# Designing an antibody Fv against a bacterial DUF4258 domain-containing protein

Target sequence: MAFKMDDIKEALKKDKIKWSGHILTRMQQRGIKIKDIINCLSNGEIIEYYEDDYPYPSCLILGDTVDNKSIHVVCALEEDNIWMITAYYPSKSEWLDDLKTRRR

Starting Fv, with heavy (HC) and light (LC) chains each numbered sequentially: VH: QVQLQQSGAEVKKPGSSVKVSCKASGGKSRPRGISWVRQAPGQGLEWMGGIEPRDWMGNYAQKFQGRVTITADESTSTAYMELSSLRSEDTAVYYCAQATSAFFIIKYWGKGTLVTVSS VL: SYVLTQPPSASGTPGQRVAISCSGSNSNILNNFVHWYQQLPGAAPKLLIYSFKKPRSGVPDRFSGSNSGTSASLAISRLQSEDEADYYCAAADKSTDNAVFGGGTKVTVL

Folding the sequences together gives this model.
């Protein structure tokens, strides 16, 4: 089952977002707040799918923090819950200026 | 069907270092989360650490903090675990295992690499 | 000591039911899933049950998992001689961002 940005937004509305220990650790290390993740999910777009992630598919979302800084969020679909896996500020050393296209 | 090919057995002296490799094949070209789990003779499984390639930072059990370094090379689909300042207690089979740190569900295990530390 | 506590051993005769407990805490079992691994003698571990009770493809239906509070359990019904192995529970720990294993349970078929 492929999931879409609407599935993530629906999970937000239904309070079905789960937070991994991993994303909490990375948020603390990187100065990313919960409100930044929520803003990214609310207005972001899926830029990569990892459909073969076991056992739950995952995706990469590009969006903005509440202070309009670009951010990447990785999440996975476990049943009706969307699990937050990690988050980071994308580096232009690895991404083109659109922050959606990987440098080769 | 992912296969995890580990480097061969090693015999090391106390105080030295060992670096074990784990090459993934038969799966997607993008790297997956890799954990390292060891098992001393007659003992249980012990998680050492792992790396989530999508954020490129290792995560380590406190027992091994400062002695273990886990890295990944996306271009070769290979993960590495280096353990320094070896002691006789580090004699164990070292497994690489494909898992994400968020769920720690391991579908694929390597066959293990025996590391023997003796004087 | 182990963050997840299992009995060190369990035994039964063929046809019996054996259950293995896994006791943890709020930071692991209560807020994360438990997974079970089987390790046959001389082999690498293999996934048996994930997310408390979901079997890996190909696992016989006599293996089942359950959970309650900060505990999980693996049950083996209709015990067979090939079930003689070590069994480990595992979970992510939210407070440390670590994965943890139980100490393992050796199942003996008498």
């Amino acid at each position: 089952m492929a999931f879409k940005m609407d599935d993530i937004k629906e999970a937000l509305k239904k309070d079905k977002i789960k937070w991994s220990g991993h994303i909490l650790t990375r948020m603390q290390q990187r100065g990313i707040k919960i409100k930044d993740i929520i803003n990214c999910l609310s207005n972001g777009e899926i830029i990569e799918y990892y459909e073969d992630d076991y056992p739950y598919p995952s995706c990469l979302i590009l969006g903005d923090t509440v202070d309009n800084k670009s951010i990447h969020v990785v999440c996975a679909l476990e049943e009706d819950n969307i699990w937050m896996i990690t988050a980071y500020y994308p580096s232009k050393s690895e991404w083109l200026d659109d922050l959606k296209t990987r440098r080769r | 069907q992912v296969q995890l090919q580990q480097s061969g057995a090693e015999v090391k002296k106390p105080g030295s270092s060992v670096k074990v490799s784990c090459k993934a094949s038969g799966g997607k070209s993008r790297p997956r989360g890799i954990s390292w789990v060891r098992q001393a003779p007659g003992q249980g499984l012990e998680w050492m650490g792992g790396i989530e390639p999508r954020d490129w930072m290792g995560n380590y059990a406190q027992k091994f903090q400062g002695r273990v370094t886990i890295t990944a090379d996306e271009s070769t689909s290979t993960a590495y675990m280096e353990l320094s300042s070896l002691r006789s207690e580090d004699t164990a089979v070292y497994y690489c295992a494909q898992a994400t740190s968020a769920f720690f569900i391991i579908k694929y295990w390597g066959k293990g690499t025996l590391v023997t530390v003796s004087s | 000591s182990y963050v997840l506590t299992q009995p060190p051993s369990a035994s039964g005769t063929p046809g019996q039911r054996v259950a293995i407990s896994c006791s943890g805490s709020n930071s692991n079992i209560l807020n994360n899933f438990v997974h079970w691994y089987q390790q046959l003698p001389g082999a690498a571990p293999k996934l048996l049950i994930y997310s408390f009770k979901k079997p890996r493809s190909g696992v016989p239906d006599r293996f089942s998992g359950s959970n309650s509070g900060t505990s999980a359990s693996l049950a083996i019904s209709r015990l067979q001689s090939e079930d003689e192995a070590d069994y480990y529970c595992a979970a992510a720990d939210k407070s440390t961002d670590n994965a943890v294993f139980g100490g393992g349970t050796k199942v003996t078929v008498l």

All structures and binding effects here are computed, not measured.

## Trial 1: HC Arg54Thr, LC Asn32Asp/Tyr50Asn

HC Arg54 (CDR-H2) forms a salt bridge with target Asp53 and contacts target Tyr50, Ser58 and Val74. LC Asn32 grazes target Trp83, and framework LC Tyr50 rests on target Pro55.

Predicted binding is reduced. The pose shifts: HC Thr54 meets target Tyr88, LC Asn50 hydrogen-bonds to target Tyr54, and LC Asp32 has no steady partner. Shortening two large side chains may loosen the fit.

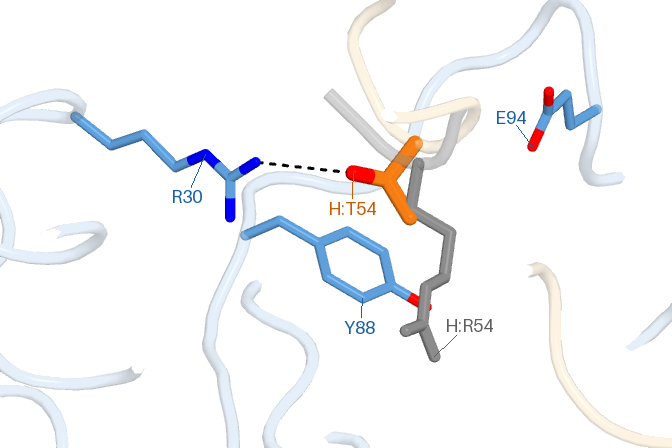
HC Arg54Thr near target Arg30, Tyr88 and Glu94, with the old side chain gray, the new one orange and the target blue. Throughout, dashed lines are the polar contacts of just the one model drawn; the text counts only contacts that most of the models share.

## Trial 2: HC Arg54Leu/Phe103Gly, LC Lys54Tyr

HC Arg54 is replaced along with HC Phe103 (CDR-H3), which lies against target Tyr56, Ala76, Trp83 and Ile85, and LC Lys54, which pairs with target Glu79.

This is expected to reduce affinity sharply, and no reliable pose emerges. Removing a ring from a hydrophobic patch is a plausible cause, though two salt bridges also go.

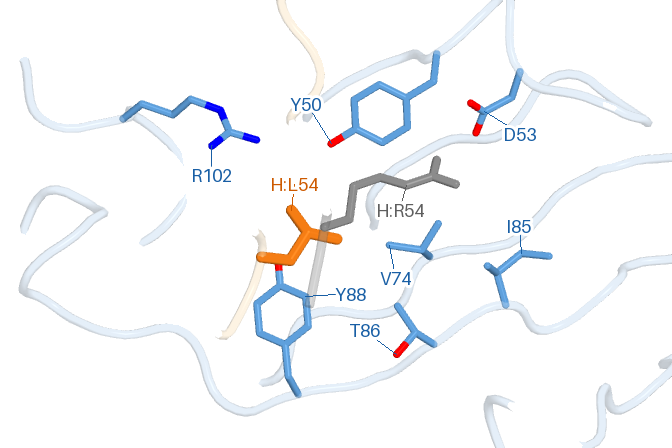
HC Arg54Leu near target Tyr50, Asp53 and Val74.

## Trial 3: LC Asn32Tyr/Tyr50Gln

LC Asn32 (CDR-L1) only brushes target Trp83, while LC Tyr50 covers target Pro55.

The pair is predicted to be strongly deleterious. The complex cannot be placed with confidence, so lost ring-to-proline packing and crowding at LC 32 remain guesses.

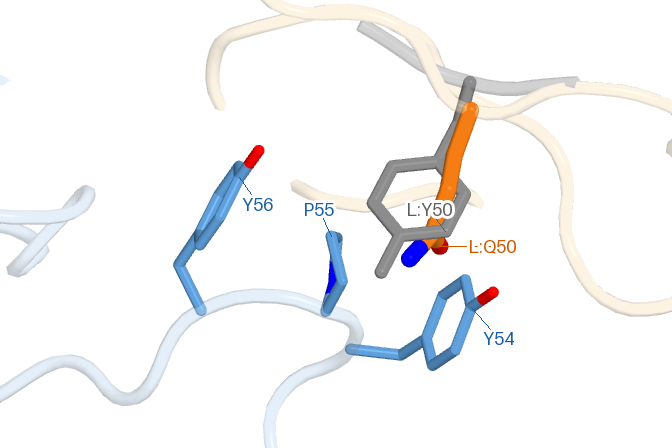
LC Tyr50Gln, overlaid on the reference pose, near target Tyr54, Pro55 and Tyr56.

## Trial 4: HC Met57Asp, LC Ser51Leu

HC Met57 (CDR-H2) lies along target Arg26, and LC Ser51 (CDR-L2) hydrogen-bonds to target Tyr56.

Predicted binding is essentially unchanged. HC Asp57 pairs with target Arg30, and LC Leu51 touches target Pro55 and Tyr56. Gains and losses seem to balance, so the starting design remains the reference.

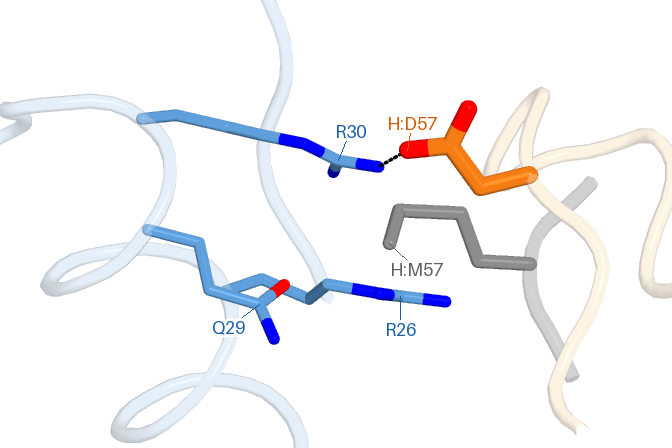
HC Met57Asp near target Arg26, Gln29 and Arg30.

## Trial 5: HC Gly58Arg

HC Gly58 (CDR-H2) sits at the edge of the interface, just reaching target Arg26.

The change is expected to reduce affinity. The arginine finds no lasting partner, and HC Arg32 loses its salt bridge to target Asp53. The loop may need glycine's backbone freedom.

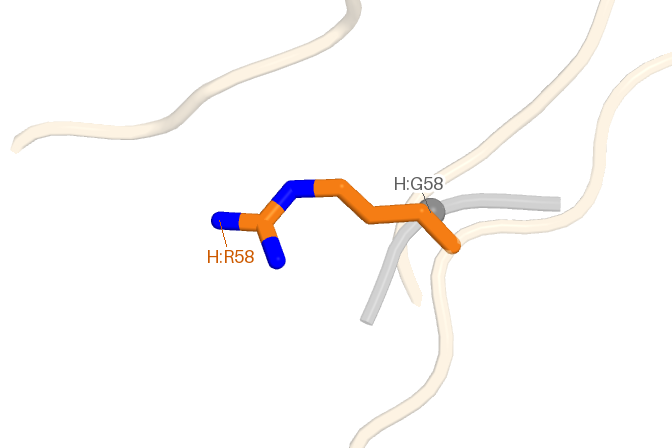
HC Gly58Arg, with no target residue close enough to draw.

## Trial 6: HC Glu52Arg/Met57Arg, LC Tyr50Phe/Ser51Glu

HC Glu52 (CDR-H2) skims target His22, and HC Met57 contacts target Arg26. LC Tyr50 and Ser51 meet target Pro55 and Tyr56, respectively.

Predicted binding is greatly reduced, with no dependable pose. The two arginines might be repelled by the target helix bearing Arg26 and Arg30, but neither is tested alone.

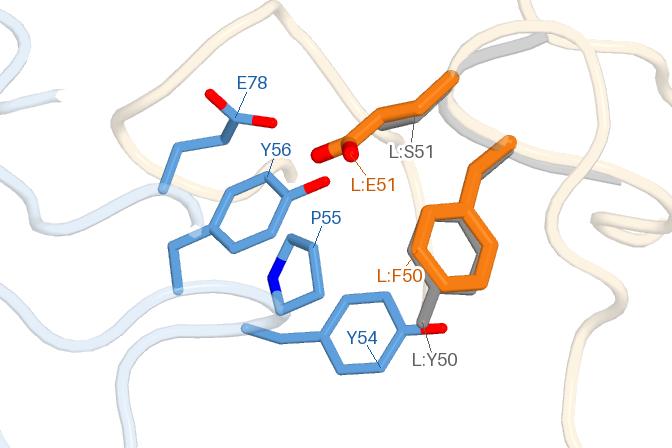
LC Tyr50Phe/Ser51Glu, overlaid on the reference pose, near target Pro55, Tyr56 and Glu78.

## Trial 7: HC Trp56Arg, LC Ser51Glu/Arg56Gly

HC Trp56 and LC Arg56 make glancing contact with target Glu94 and Tyr54, respectively. LC Ser51 bonds to target Tyr56.

The set is predicted to be neutral. HC Arg56 gains a salt bridge to target Glu94. LC Glu51 keeps the hydrogen bond but sits near the like-charged target Glu78, and salt bridges to target Arg30 and Glu79 vanish, perhaps cancelling the gain.

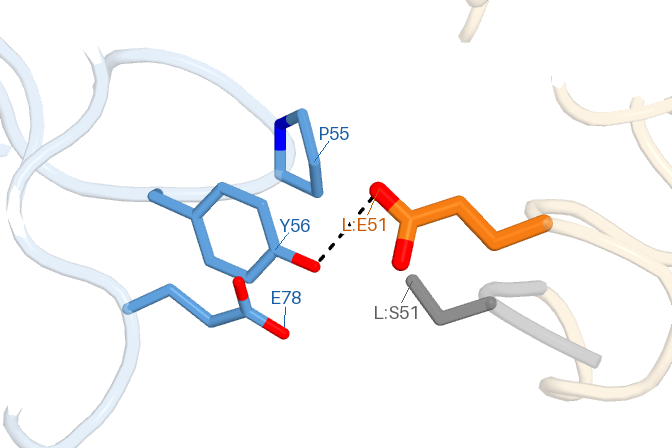
LC Ser51Glu near target Pro55, Tyr56 and Glu78.

## Trial 8: HC Pro31His/Trp56Gly/Ala102Leu/Lys107Asp

HC Pro31 (CDR-H1) has no steady contact, and HC Trp56 hardly any. In CDR-H3, HC Ala102 touches target Ile85 and HC Lys107 touches target Tyr54.

These changes are expected to enhance affinity, and the variant becomes the reference. HC Leu102 spreads over target Tyr56, Trp83 and Ile85, while HC His31 meets target Tyr50 and Asp53 and hydrogen-bonds to target Asp52. HC Gly56 and Asp107 lack stable partners, so the added packing is the likeliest explanation.

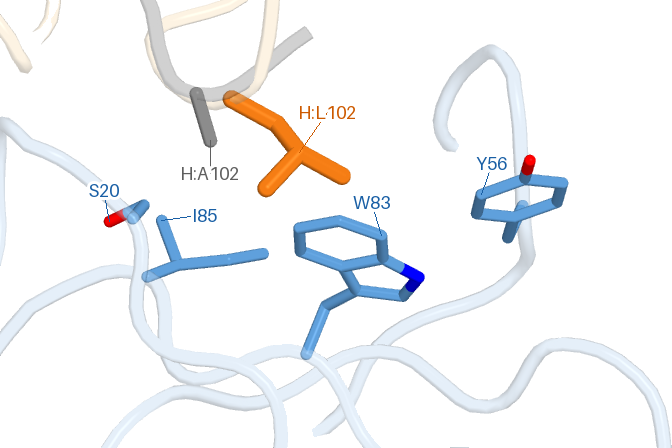
HC Ala102Leu near target Tyr56, Trp83 and Ile85.

## Trial 9: HC Arg54Leu/Gly58Asp/Ser101Thr/Ile105Leu

HC Arg54 still pairs with target Asp53, and HC Gly58 borders target Arg26. In CDR-H3, HC Ser101 touches target His22, and HC Ile105 spans target Tyr54 and Pro55.

A large drop in affinity is predicted. HC Leu54 moves to target Tyr88, HC Leu105 keeps only the proline, HC Thr101 stays on the histidine, and HC Asp58 adds no steady contact. Several losses probably accumulate.

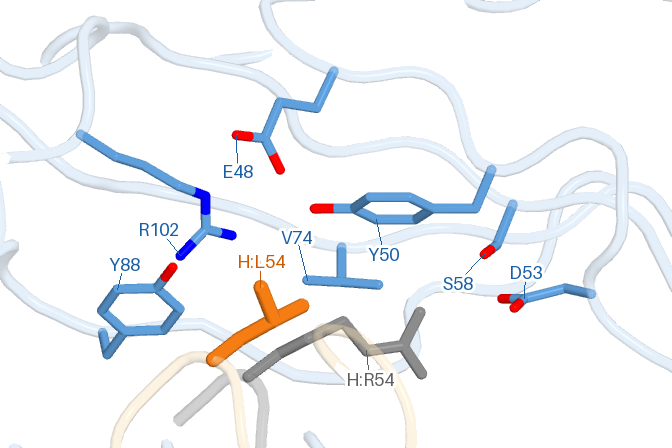
HC Arg54Leu near target Tyr50, Asp53 and Tyr88.

## Trial 10: HC Glu52Leu

HC Glu52 now lies against target His22.

Leucine here is predicted to be deleterious. It touches target His22 and Thr86, but nearby HC Arg54 loses target Asp53 and approaches the like-charged target Arg102. An acid may simply suit this basic neighborhood better.

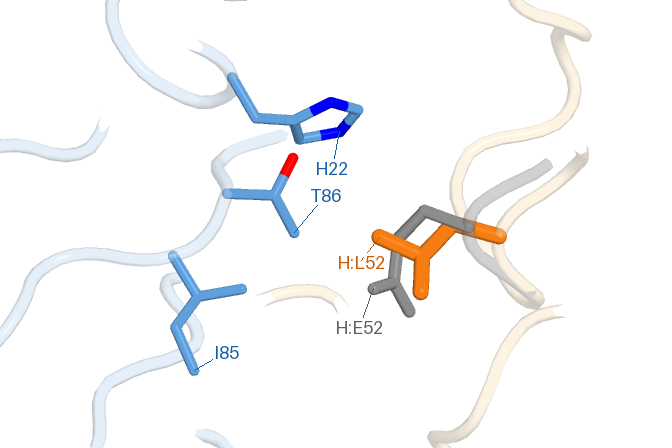
HC Glu52Leu near target His22, Ile85 and Thr86.

## Trial 11: HC Lys28Thr/His31Asn/Gly58Ala, LC Lys94Asp

HC Lys28 and Gly58 have little or no contact. HC His31 engages target Tyr50, Asp52 and Asp53, and LC Lys94 (CDR-L3) touches target Gly21 and bonds to the backbone of target Trp19.

Predicted binding is reduced. HC Asn31 keeps most of the histidine's contacts, but LC Asp94 loses the backbone bond. That loss, or replacing the glycine, could be responsible.

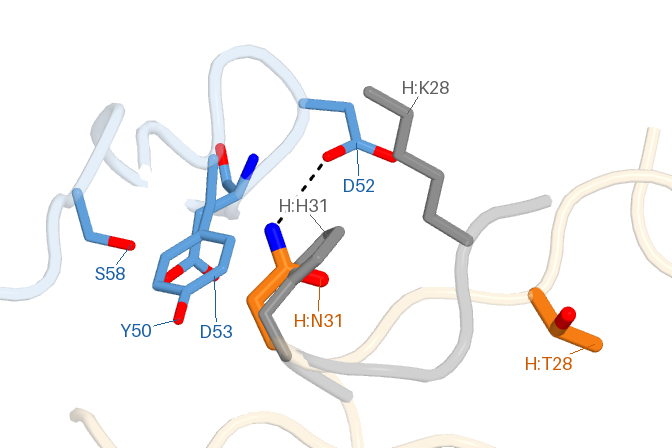
HC Lys28Thr/His31Asn near target Tyr50, Asp52 and Asp53.

## Trial 12: HC Ser101Leu/Phe104Leu

HC Ser101 touches only target His22, and HC Phe104 makes no steady contact.

Predicted binding is improved, giving a new reference. HC Leu101 reaches target His22, Ile85 and Thr86, while HC Leu104 stays off the target. HC Glu52 gains a hydrogen bond to target His22 and a salt bridge to target Arg26. Better filling of this partly hydrophobic surface probably helps.

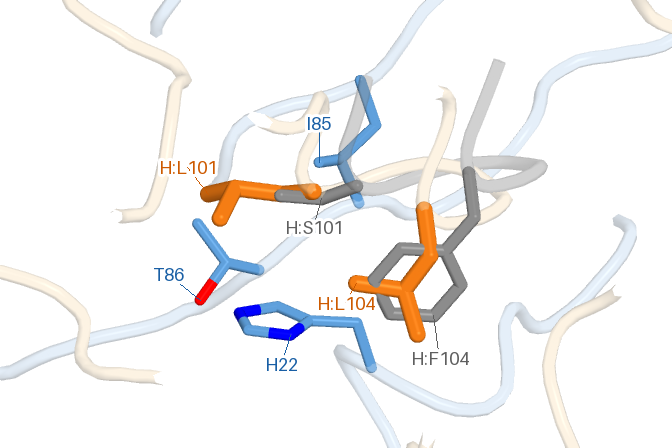
HC Ser101Leu/Phe104Leu near target His22, Ile85 and Thr86.

## Trial 13: HC Arg30Gln/His31Trp/Phe103Gly, LC Lys94Leu

HC Arg30 sits against target Arg102, and HC His31 against target Tyr50 and Val74. HC Phe103 covers target Pro55, Tyr56 and Trp83, while LC Lys94 grazes target Trp19 and Gly21.

The combination is expected to reduce affinity severely. HC Gln30 and Gly103 lose contact, HC Trp31 keeps only target Tyr50, and LC Leu94 touches target Gly21. The missing phenylalanine is again a suspect.

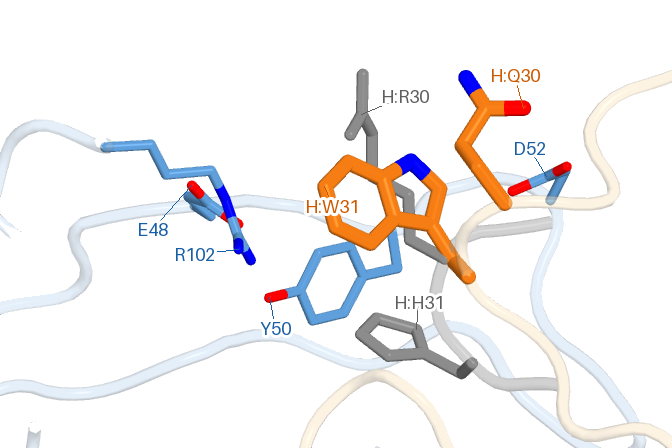
HC Arg30Gln/His31Trp near target Glu48, Tyr50 and Arg102.

## Trial 14: HC Phe103Thr, LC Tyr50Asn

Both rings contact target Pro55. HC Phe103 also meets target Tyr56 and Trp83, and LC Tyr50 meets target Tyr54.

Replacing them is predicted to be highly deleterious. HC Thr103 disengages, LC Asn50 keeps only target Tyr54, and HC Leu102 loses target Pro55 and Tyr56. Small polar side chains apparently cannot hold this aromatic loop.

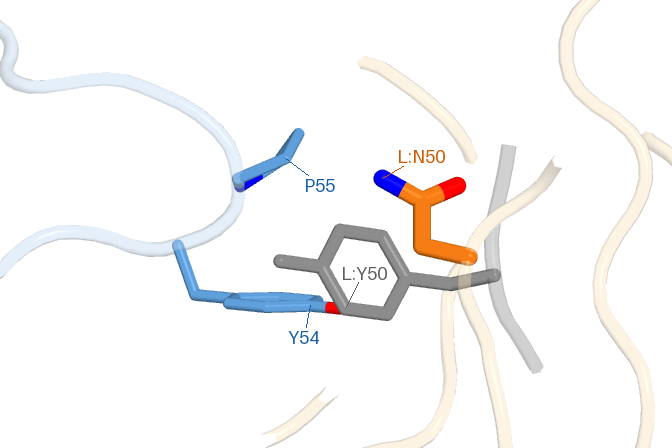
LC Tyr50Asn near target Tyr54 and Pro55.

## Trial 15: HC Arg30Tyr

HC Arg30 (CDR-H1) presses a positive charge against target Arg102.

Tyrosine is predicted to be beneficial and joins the reference. It keeps that contact and adds target Tyr50. The ring likely relieves repulsion while offering a flat packing face.

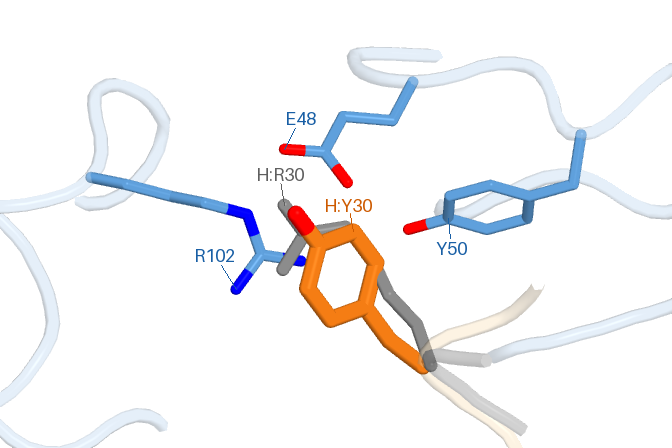
HC Arg30Tyr near target Glu48, Tyr50 and Arg102.

## Trial 16: HC Glu52Ile/Thr100Lys, LC Ala92Trp

HC Glu52 bonds to target His22 and pairs with target Arg26 and Arg30. HC Thr100 (CDR-H3) touches target Tyr54, and LC Ala92 (CDR-L3) has no steady contact.

Predicted binding falls steeply, and the pose becomes uncertain. Losing the acid's network is a likely cause, although the bulky tryptophan could also disturb the Fv.

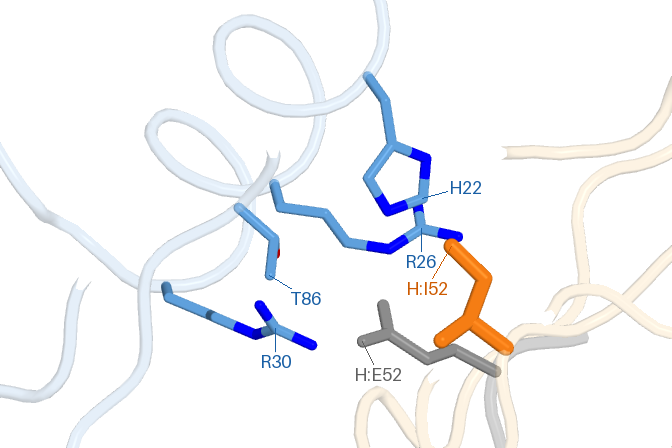
HC Glu52Ile, overlaid on the reference pose, near target His22, Arg26 and Arg30.

## Trial 17: HC Arg54Val/Met57Leu/Thr100Lys

HC Arg54 now contacts target Tyr88 and Glu94, close to the like-charged target Arg102. HC Met57 touches target Arg26 and Gln29, and HC Thr100 touches target Tyr54.

The trio is expected to enhance affinity and is carried forward. HC Lys100 adds a salt bridge to target Asp53, HC Val54 keeps target Tyr88, and HC Leu57 keeps target Gln29. Earlier replacements of HC Arg54 came while it held target Asp53, so it may be dispensable once lysine takes that role.

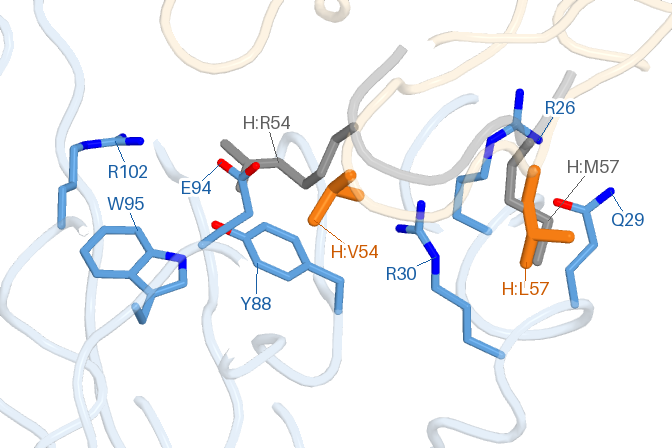
HC Arg54Val/Met57Leu near target Gln29, Tyr88 and Arg102.

## Trial 18: HC Glu52Leu/Gly58Ala, LC Arg56Ala/Ala92Trp

HC Glu52 links target His22, Arg26, Arg30 and Thr86. The HC Gly58 backbone bonds to target Gln29, LC Arg56 bonds to target Tyr54, and LC Ala92 has no partner.

These changes are predicted to be strongly deleterious, leaving no credible pose. Losing the glutamate probably contributes, as in trial 10.

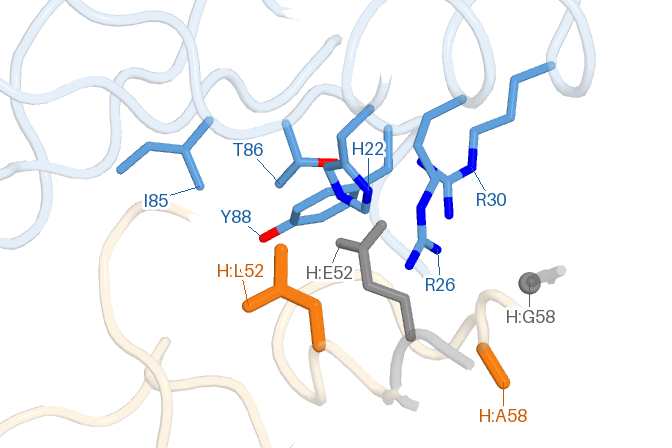
HC Glu52Leu/Gly58Ala near target His22, Arg26 and Arg30.

## What this target wants

The best design comes from trial 17. It combines the HC changes of trials 8, 12, 15 and 17 and has a confidently modelled interface, with predicted binding far above that of the start.

Final sequence: VH: QVQLQQSGAEVKKPGSSVKVSCKASGGKSYHRGISWVRQAPGQGLEWMGGIEPVDGLGNYAQKFQGRVTITADESTSTAYMELSSLRSEDTAVYYCAQAKLLFLIIDYWGKGTLVTVSS VL: SYVLTQPPSASGTPGQRVAISCSGSNSNILNNFVHWYQQLPGAAPKLLIYSFKKPRSGVPDRFSGSNSGTSASLAISRLQSEDEADYYCAAADKSTDNAVFGGGTKVTVL

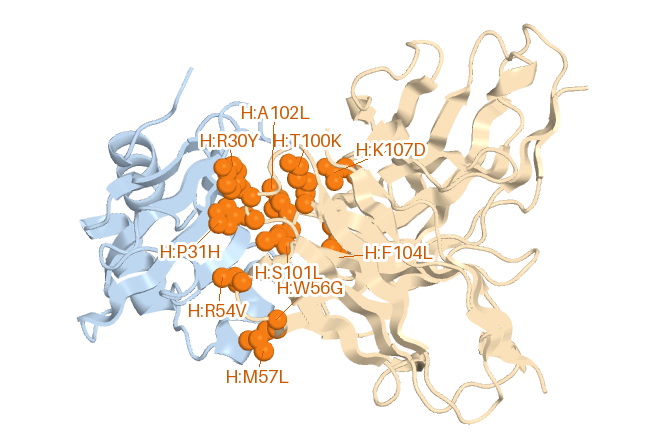
The final complex, with the target pale blue, the binder pale orange and changed side chains as orange spheres.

The predictions favor large hydrophobic side chains in CDR-H3. HC Leu101, Leu102, Phe103 and Ile105, helped by LC Tyr50, cover target Tyr54, Pro55, Tyr56, Trp83 and Ile85. HC Tyr30, His31 and Val54 cover a second surface around target Tyr50, Tyr88 and Arg102.

They also favor matched charges: acids at HC 52, HC 55 and LC 97 facing the target helix that carries His22, Arg26 and Arg30, and lysine at HC 100 beside target Asp53.

Avoid positive charge next to target Arg102, and avoid replacing HC Glu52 or Gly58; each point has support from a single change. Every variant lacking HC Phe103 or LC Tyr50 also has weaker predicted binding, although those positions change only alongside others.